A binder for this helix-turn-helix transcriptional regulator from Rhodobacterales had to solve a problem of mixed chemistry. The site offered nonpolar side chains interspersed with charged ones, many of them glutamates, across helices and loops. Covering nonpolar surface is generally favorable, but a charged group stripped of its water needs a polar partner in return.

Target sequence: MTTLAEFIEASKETQAAIAAKLRISKAYMSDLVNDNRRPGLELAVRIERLTGGKVPASSWISEELHEEPAAGVGEGERAA

Starting binder, a 116-residue nanobody: QVQLQESGGGLVQAGGSLRLSCVASGRTEDIYLTVWFRQAPGKERKFVAAITPLATHEAESVKGRFTISRDNAKNTVHLQMNSLKPEDTAVYYCHSYTLRENVQYWGKGTQVTVSS

Predicted structure:
């Protein structure tokens, strides 16, 4: 697996081009590349699919989750 | 809708093995990402391993000992846990994300206890 920054460097595409494909702003893309923000699960999955699995959705999950997941018994919850 | 059920937990001696299963039912064709988390008493829930059609990822603390895999015919994700240590003692939760609904589902958890 690779980081998003590494993928972009190897891809020879601009950050702006990748941001457009992901349907996010240039500012948000910059924050992701520089590790200033983490994507929500929906965006993380879009990044995985765009990169062919080189940047897995799971790579954004911290080793220690400090947020409690929403528990929906028999009911799903919207991913961000 | 999707329901997740974990199984395969139990009491095992250090150095032993367990195989956890997460069986999905309902609209299982929408499931894209499945993650195993674990939570020890009084601790935060931690990432263990994840699988999608494109990638697998095991946490560094379990890499080489745990292997995640999927059996699409049975709508089941497995976590093979080898060389178990007392520090692996926790409740293990299965978590899934669906593409079409953009929704997350959780199982109720299965207890793993590793004795020295």
């Amino acid at each position: 697996m690779t980081t998003l920054a590494e993928f972009i460097e190897a891809s020879k595409e601009t950050q702006a081009a990748i941001a457009a494909k992901l349907r996010i702003s240039k500012a948000y893309m910059s924050d992701l590349v520089n590790d200033n923000r983490r994507p929500g699960l929906e965006l993380a999955v879009r990044i995985e699919r765009l990169t062919g699995g080189k940047v897995p959705a799971s790579s954004w999950i911290s080793e220690e989750l400090h947020e409690e997941p929403a528990a929906g018994v028999g009911e799903g919850e919207r991913a961000a | 809708q999707v329901q997740l059920q974990e199984s395969g937990g139990g009491l095992v001696q250090a150095g032993g093995s367990l195989r956890l299963s997460c069986v999905a039912s309902g609209r299982t064709e929408d499931i894209y990402l499945t993650v195993w988390f674990r939570q020890a008493p009084g601790k935060e829930r931690k990432f263990v391993a994840a699988i999608t059609p494109l990638a697998t990822h095991e946490a560094e603390s379990v890499k080489g000992r745990f292997t995640i895999s999927r059996d699409n015919a049975k709508n089941t994700v497995h976590l093979q846990m080898n060389s178990l240590k007392p520090e692996d003692t926790a409740v293990y939760y299965c978590h899934s994300y669906t593409l079409r609904e953009n929704v997350q589902y959780w199982g109720k958890g299965t207890q793993v206890t590793v004795s020295s």

All structures and outcomes described here came from a structural model and remain unverified by experiment. Residues are numbered sequentially along each chain, without an antibody numbering scheme.

In the starting complex, the binder's CDR1 and CDR2 loops met the target helix bearing Val45, Glu48 and Arg49, while CDR3 reached Leu41, Glu42 and the target's tail. Framework residues lay against the target's Ile61 and Glu64. Each variant was made from, and compared with, the best design up to that point, called the reference.

## Variant 1: T52I

T52I underperformed the starting design in silico by a wide margin. The binder's Thr52, in CDR2, had packed against the target's Glu48 and hydrogen-bonded to it. With isoleucine, the model could not place the binder reliably. Isoleucine keeps threonine's branching but is larger and has no hydroxyl, so it may have crowded the carboxylate while depriving it of a partner.

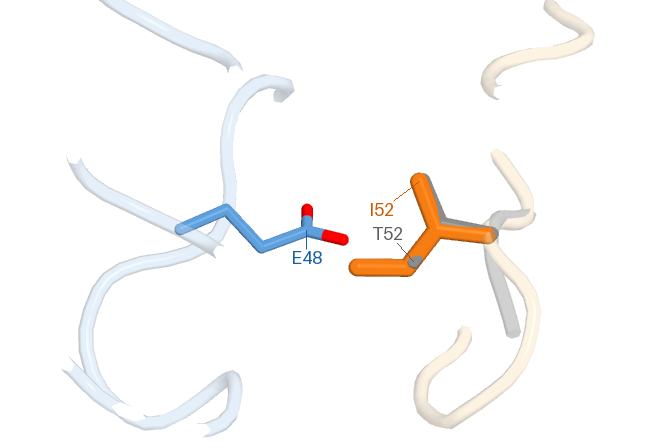
T52I laid onto the earlier pose near Glu48, with the old side chain gray, the new one orange and target residues blue. Only one of the repeated predictions is pictured each time, with dashes for its possible hydrogen bonds; a bond that most other predictions lack is treated as absent in the text.

## Variant 2: T52S

T52S outperformed the starting design in silico and became the reference. Serine kept the hydrogen bond to the target's Glu48 without threonine's packing, and the binder's Val35 and Tyr105 lost contacts with the target's Ile61 and Glu75, respectively. The hydroxyl seemed to be the useful part of threonine, with the methyl group dispensable.

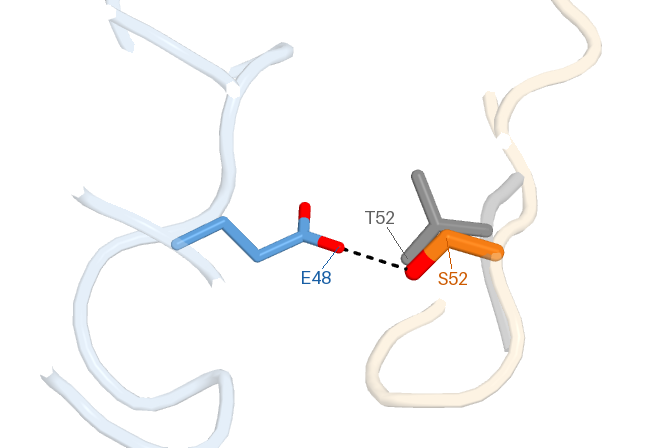
T52S beside the target's Glu48.

## Variant 3: Y97R+V103L

The CDR3 pair Y97R+V103L outperformed the reference in silico and was carried forward. The binder's Tyr97 had packed on the target's Leu41 and Val45, whereas Arg97 only grazed Leu41 and Ile61. Val103 had rested on the target's Gly76 and Glu77, but Leu103 found no lasting partner.

The binder also shifted. Its Leu33, Val35 and Phe37 gained contacts with the target's Ser58, Ile61 and Leu65, respectively, while Tyr32, Phe47 and Leu54 each lost one. The benefit may have come from this new seating, and neither mutation could be credited alone.

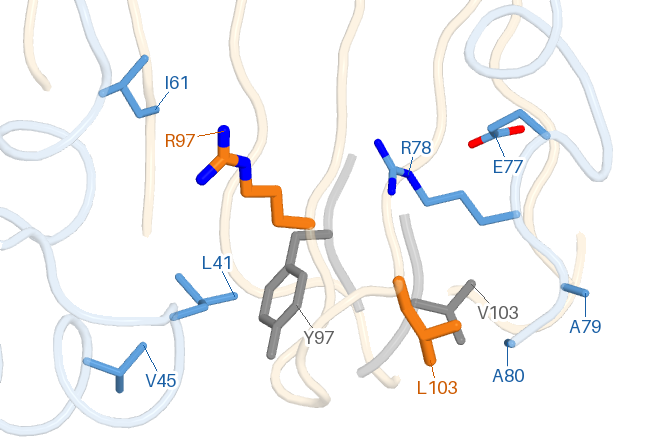
Y97R+V103L with the target's Leu41, Val45, Ile61 and Glu77 through Ala80.

## Variant 4: Y32R+L54G

Y32R+L54G underperformed severely in silico. The binder's Tyr32, in CDR1, had packed on the target's Val45 and Glu48 and hydrogen-bonded to Glu48, while Leu54, in CDR2, had lain against Glu48 and Arg49. No dependable pose remained. Arginine could in principle pair with glutamate, but removing both an aromatic ring and a leucine probably cost too much packing on this helix.

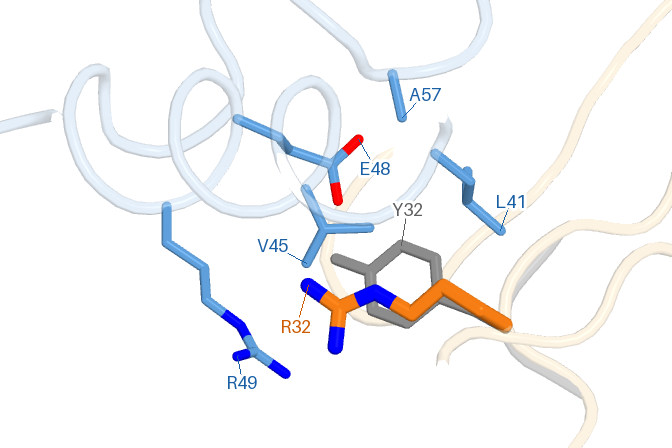
Y32R laid onto the earlier pose, near the target's Val45, Glu48 and Arg49.

## Variant 5: S52Y

With S52Y, the design fell far below the reference in silico. The binder's Ser52 had hydrogen-bonded to the target's Glu48, and its replacement left the model unsure of the pose. Tyrosine also has a hydroxyl, but carries it at the far end of a bulky ring. The position apparently needed its donor close to the backbone.

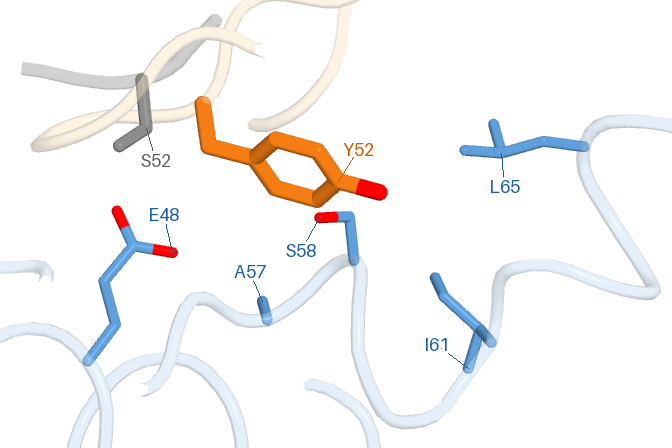
S52Y with the target's Glu48, Ala57, Ser58, Ile61 and Leu65.

## Variant 6: L54E+L99G

L54E+L99G underperformed heavily in silico. The binder shifted, and its Glu54 lay against the target's Glu42 instead of Glu48 and Arg49. In CDR3, Leu99 had packed on the target's Val45, but glycine made no steady contact. The binder's Tyr32 lost both its packing and its hydrogen bond, despite gains at Leu33, Phe47 and Ala50. Either an added negative charge on this acidic surface or the lost nonpolar bulk could have been responsible.

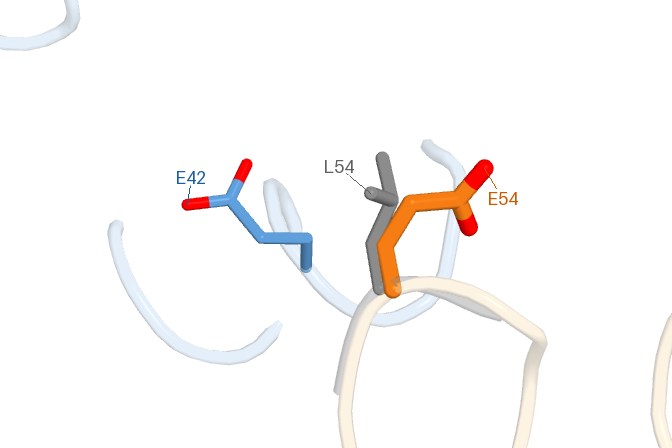
L54E near the target's Glu42, with the old binder laid onto the new pose.

## Variant 7: Y32W+L54G

A large drop in silico followed Y32W+L54G, and no convincing pose emerged. Tryptophan kept an aromatic ring where the binder's Tyr32 had met the target's Val45 and Glu48, but it is larger and lacks the hydroxyl. Glycine again removed Leu54's packing on Glu48 and Arg49. Because variant 4 shared L54G, that mutation might have explained both results, leaving the tolerance of position 32 uncertain.

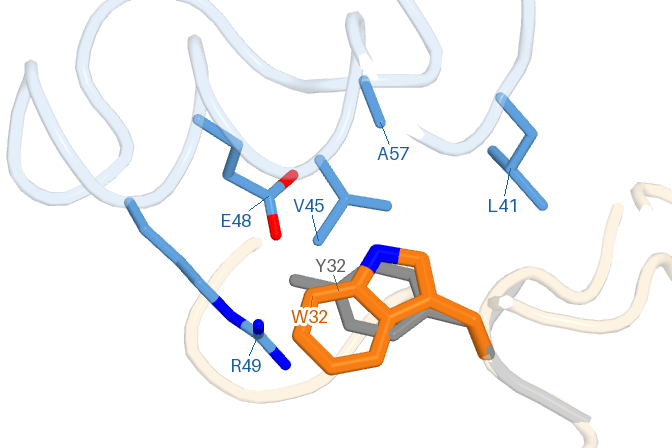
Y32W laid onto the earlier pose, near the target's Val45, Glu48 and Arg49.

## Variant 8: L54I+Y105P

L54I+Y105P roughly matched the reference in silico and was not kept. The binder's Ile54 packed on the target's Glu48 and Arg49 as leucine had, presumably against the hydrocarbon portions of their side chains. Neither tyrosine nor proline at CDR3 position 105 held a steady contact. Elsewhere, the binder's Leu33 gained the target's Ala57 and Leu99 lost Val45. Position 54 appeared to accept another aliphatic residue of the same size.

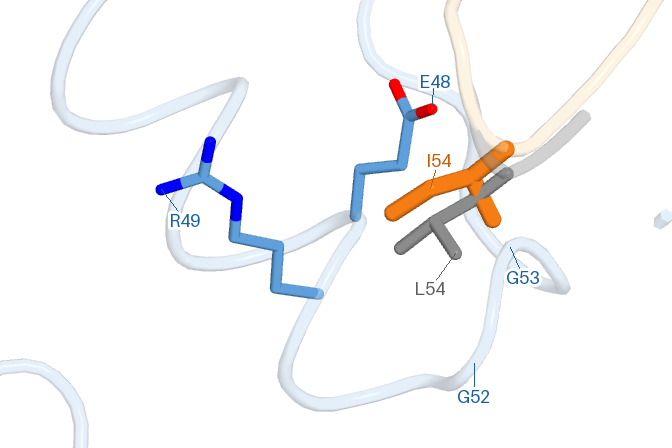
L54I with the target's Glu48, Arg49, Gly52 and Gly53.

## Variant 9: L103K

L103K outperformed the reference in silico and took its place. Neither leucine nor lysine at this CDR3 position touched the target consistently, so the contacts did not explain the gain. Lysine may have suited an exposed position better, or complemented the target's negative charge from a distance.

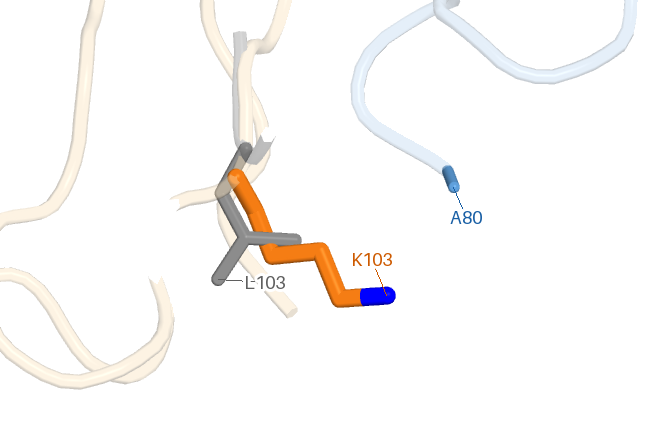
L103K with the target's Ala80.

## Variant 10: Y32E+S52N

In silico, Y32E+S52N greatly underperformed the new reference. The binder's Tyr32 and Ser52 had both hydrogen-bonded to the target's Glu48, and without them no reliable pose was found. Glutamate would bring a like charge toward Glu48, while asparagine, although a donor, is larger than serine. The two effects could not be separated.

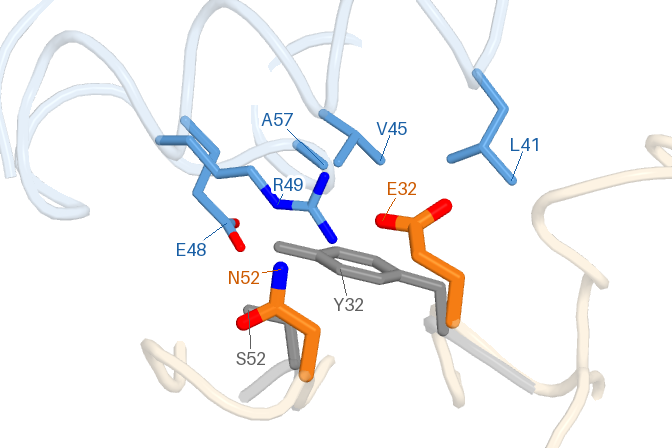
Y32E+S52N laid onto the earlier pose, near the target's Val45, Glu48 and Arg49.

## Variant 11: L54R

L54R left the design far behind the reference in silico. Leucine's packing on the target's Glu48 and Arg49 gave way to an uncertain pose. An arginine here might attract Glu48, but it would also approach the like-charged Arg49. This single mutation supported the inference that the binder's position 54 suited a compact nonpolar side chain.

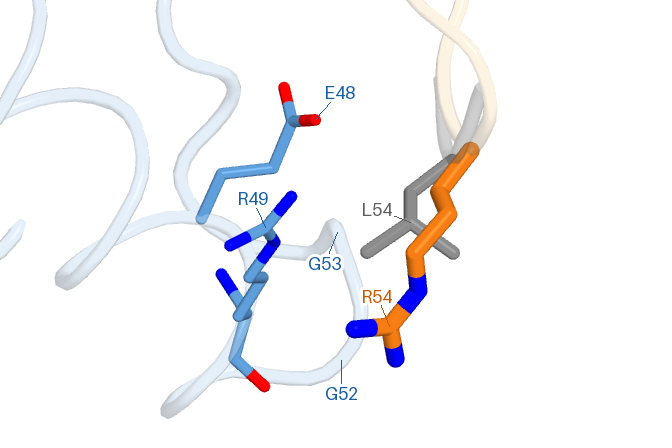
L54R laid onto the earlier pose, with the target's Glu48, Arg49, Gly52 and Gly53.

## Variant 12: L54D+R97K

L54D+R97K also underperformed sharply in silico. The binder moved, its Asp54 meeting the target's Glu42 rather than Glu48 and Arg49. Lys97 formed a salt bridge with the target's Glu64, whereas Arg97 had only brushed Leu41. In the binder's framework, Phe37 lost the target's Ile61, Glu44 lost His66, and Arg45 lost a backbone hydrogen bond to Leu65. The new salt bridge evidently did not compensate. The displacement recalled variant 6, which also made position 54 acidic, though neither variant isolated that change.

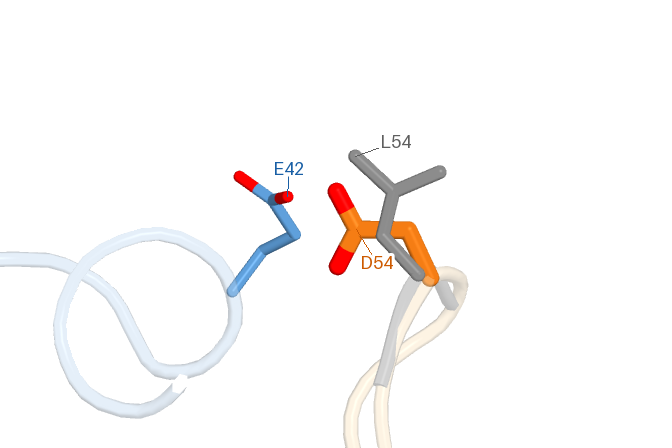
L54D near the target's Glu42, with the old binder laid onto the new pose.

## Variant 13: L99R

The reference far outperformed L99R in silico. The binder's Leu99 had by then come to pack on the target's Leu41, Glu42 and Val45, and with arginine the model could not settle on a pose. Although Glu42 offered an opposite charge, the other two partners were nonpolar, which probably made leucine the better fit.

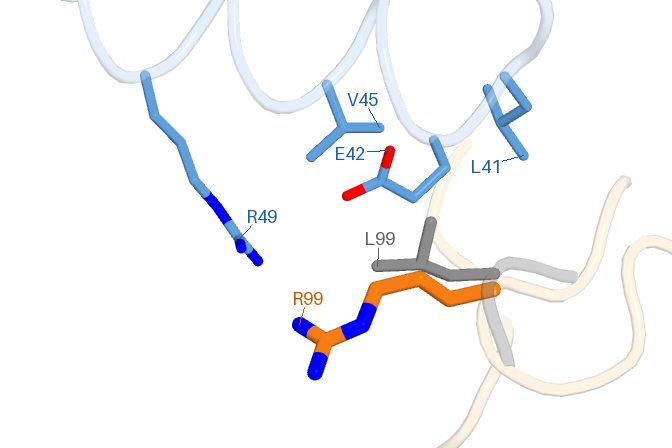
L99R laid onto the earlier pose, with the target's Leu41, Glu42, Val45 and Arg49.

## Variant 14: H57F

H57F underperformed by a large margin in silico. The binder's His57, in CDR2, had packed on the target's Met1 and Ser58 and hydrogen-bonded to Ser58. Phenylalanine kept both packing partners and added Ser59, but its ring cannot form that bond. The polar interaction seemed to matter more than the extra surface covered.

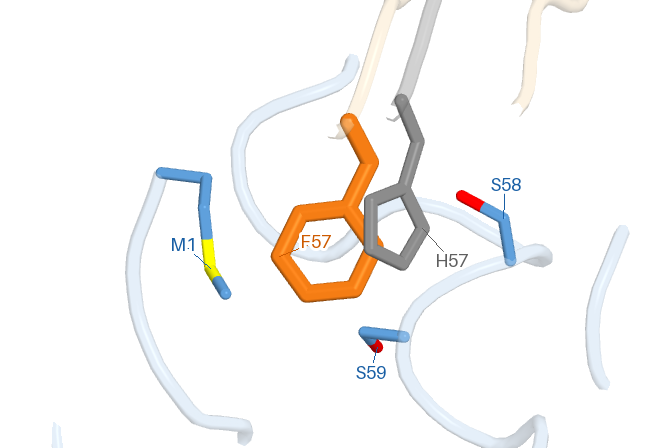
H57F with the target's Met1, Ser58 and Ser59.

## Variant 15: L33N

L33N produced a steep decline in silico. The binder's Leu33, in CDR1, had packed on the target's Leu41 and Ser58, whereas asparagine held no stable contact. The pose shifted, bringing the binder's Glu44 close to the like-charged Glu64 of the target. Since asparagine is fairly close to leucine in size, the loss of nonpolar character was the likelier cause.

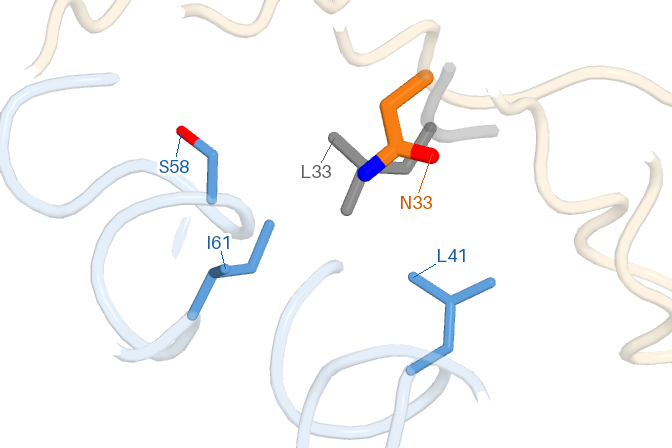
L33N with the target's Leu41, Ser58 and Ile61.

## Variant 16: R97Y+T98V

R97Y+T98V underperformed in silico, plainly but not drastically. The restored Tyr97 again packed on the target's Leu41 and Val45. The binder's Arg97 and Thr98 had each only skimmed Leu41, and Val98 made no steady contact. The binder's Phe47 gained the target's Ser58 but lost a backbone hydrogen bond to Glu63, while Leu33 lost Ser58 and Lys46 lost its packing on Glu64. As in variant 3, arginine accompanied the better design, perhaps by letting the rest of the binder seat well, but a second mutation again prevented firm attribution.

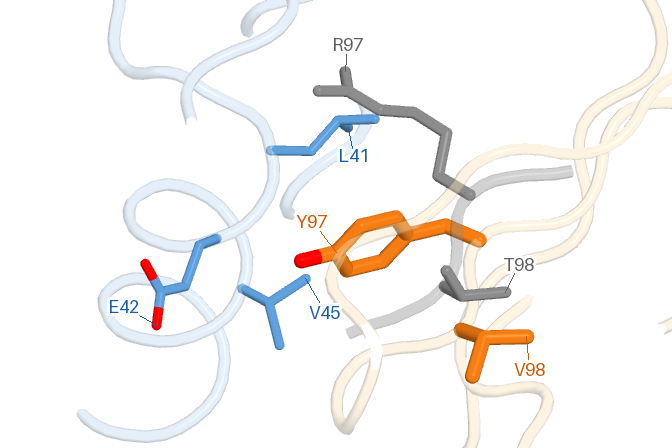
R97Y+T98V with the target's Leu41, Glu42 and Val45.

## What the target favored

The best design was variant 9, carrying T52S+Y97R+V103K relative to the start. It far outperformed the starting design in silico, and its interface was predicted with confidence.

Final sequence: QVQLQESGGGLVQAGGSLRLSCVASGRTEDIYLTVWFRQAPGKERKFVAAISPLATHEAESVKGRFTISRDNAKNTVHLQMNSLKPEDTAVYYCHSRTLRENKQYWGKGTQVTVSS

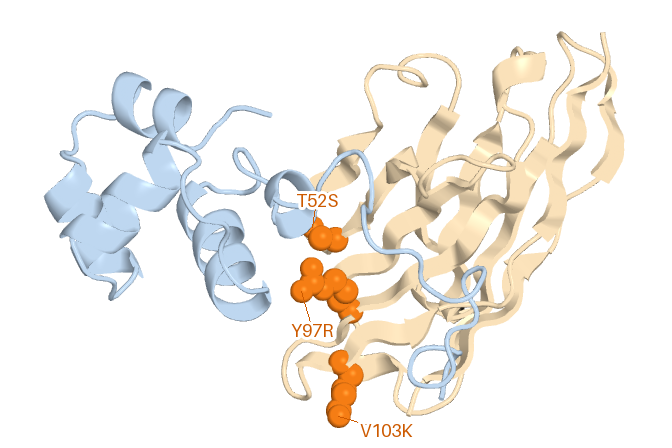
The whole final complex, with the target pale blue, the binder pale orange and side chains that differ from the start as orange spheres.

The predictions favored a small hydroxyl at binder position 52 facing the target's Glu48, and a hydrogen-bonding ring at 57 facing Ser58. They favored aliphatic side chains at 33 against Leu41 and Ser58, at 54 against Glu48 and Arg49, and at 99 against Leu41, Glu42 and Val45. The binder's Tyr32 supplied both packing and a hydrogen bond to Glu48, although it was never mutated alone.

The framework carried much of the remaining interface and was never varied. Its Phe37 and Phe47 covered the target's Ile61, Lys46 formed a salt bridge with Glu64, and Arg45 and Phe47 made backbone hydrogen bonds to Leu65 and Glu63, respectively. Basic residues at binder positions 97 and 103 accompanied improvements despite little direct contact.

The predictions disfavored bulk at 52, a purely nonpolar ring at 57, and polar or charged replacements for the leucines at 33, 54 and 99. Even on this glutamate-rich target, they favored positive charge only where it did not displace one of those leucines or the neighboring tyrosine's packing.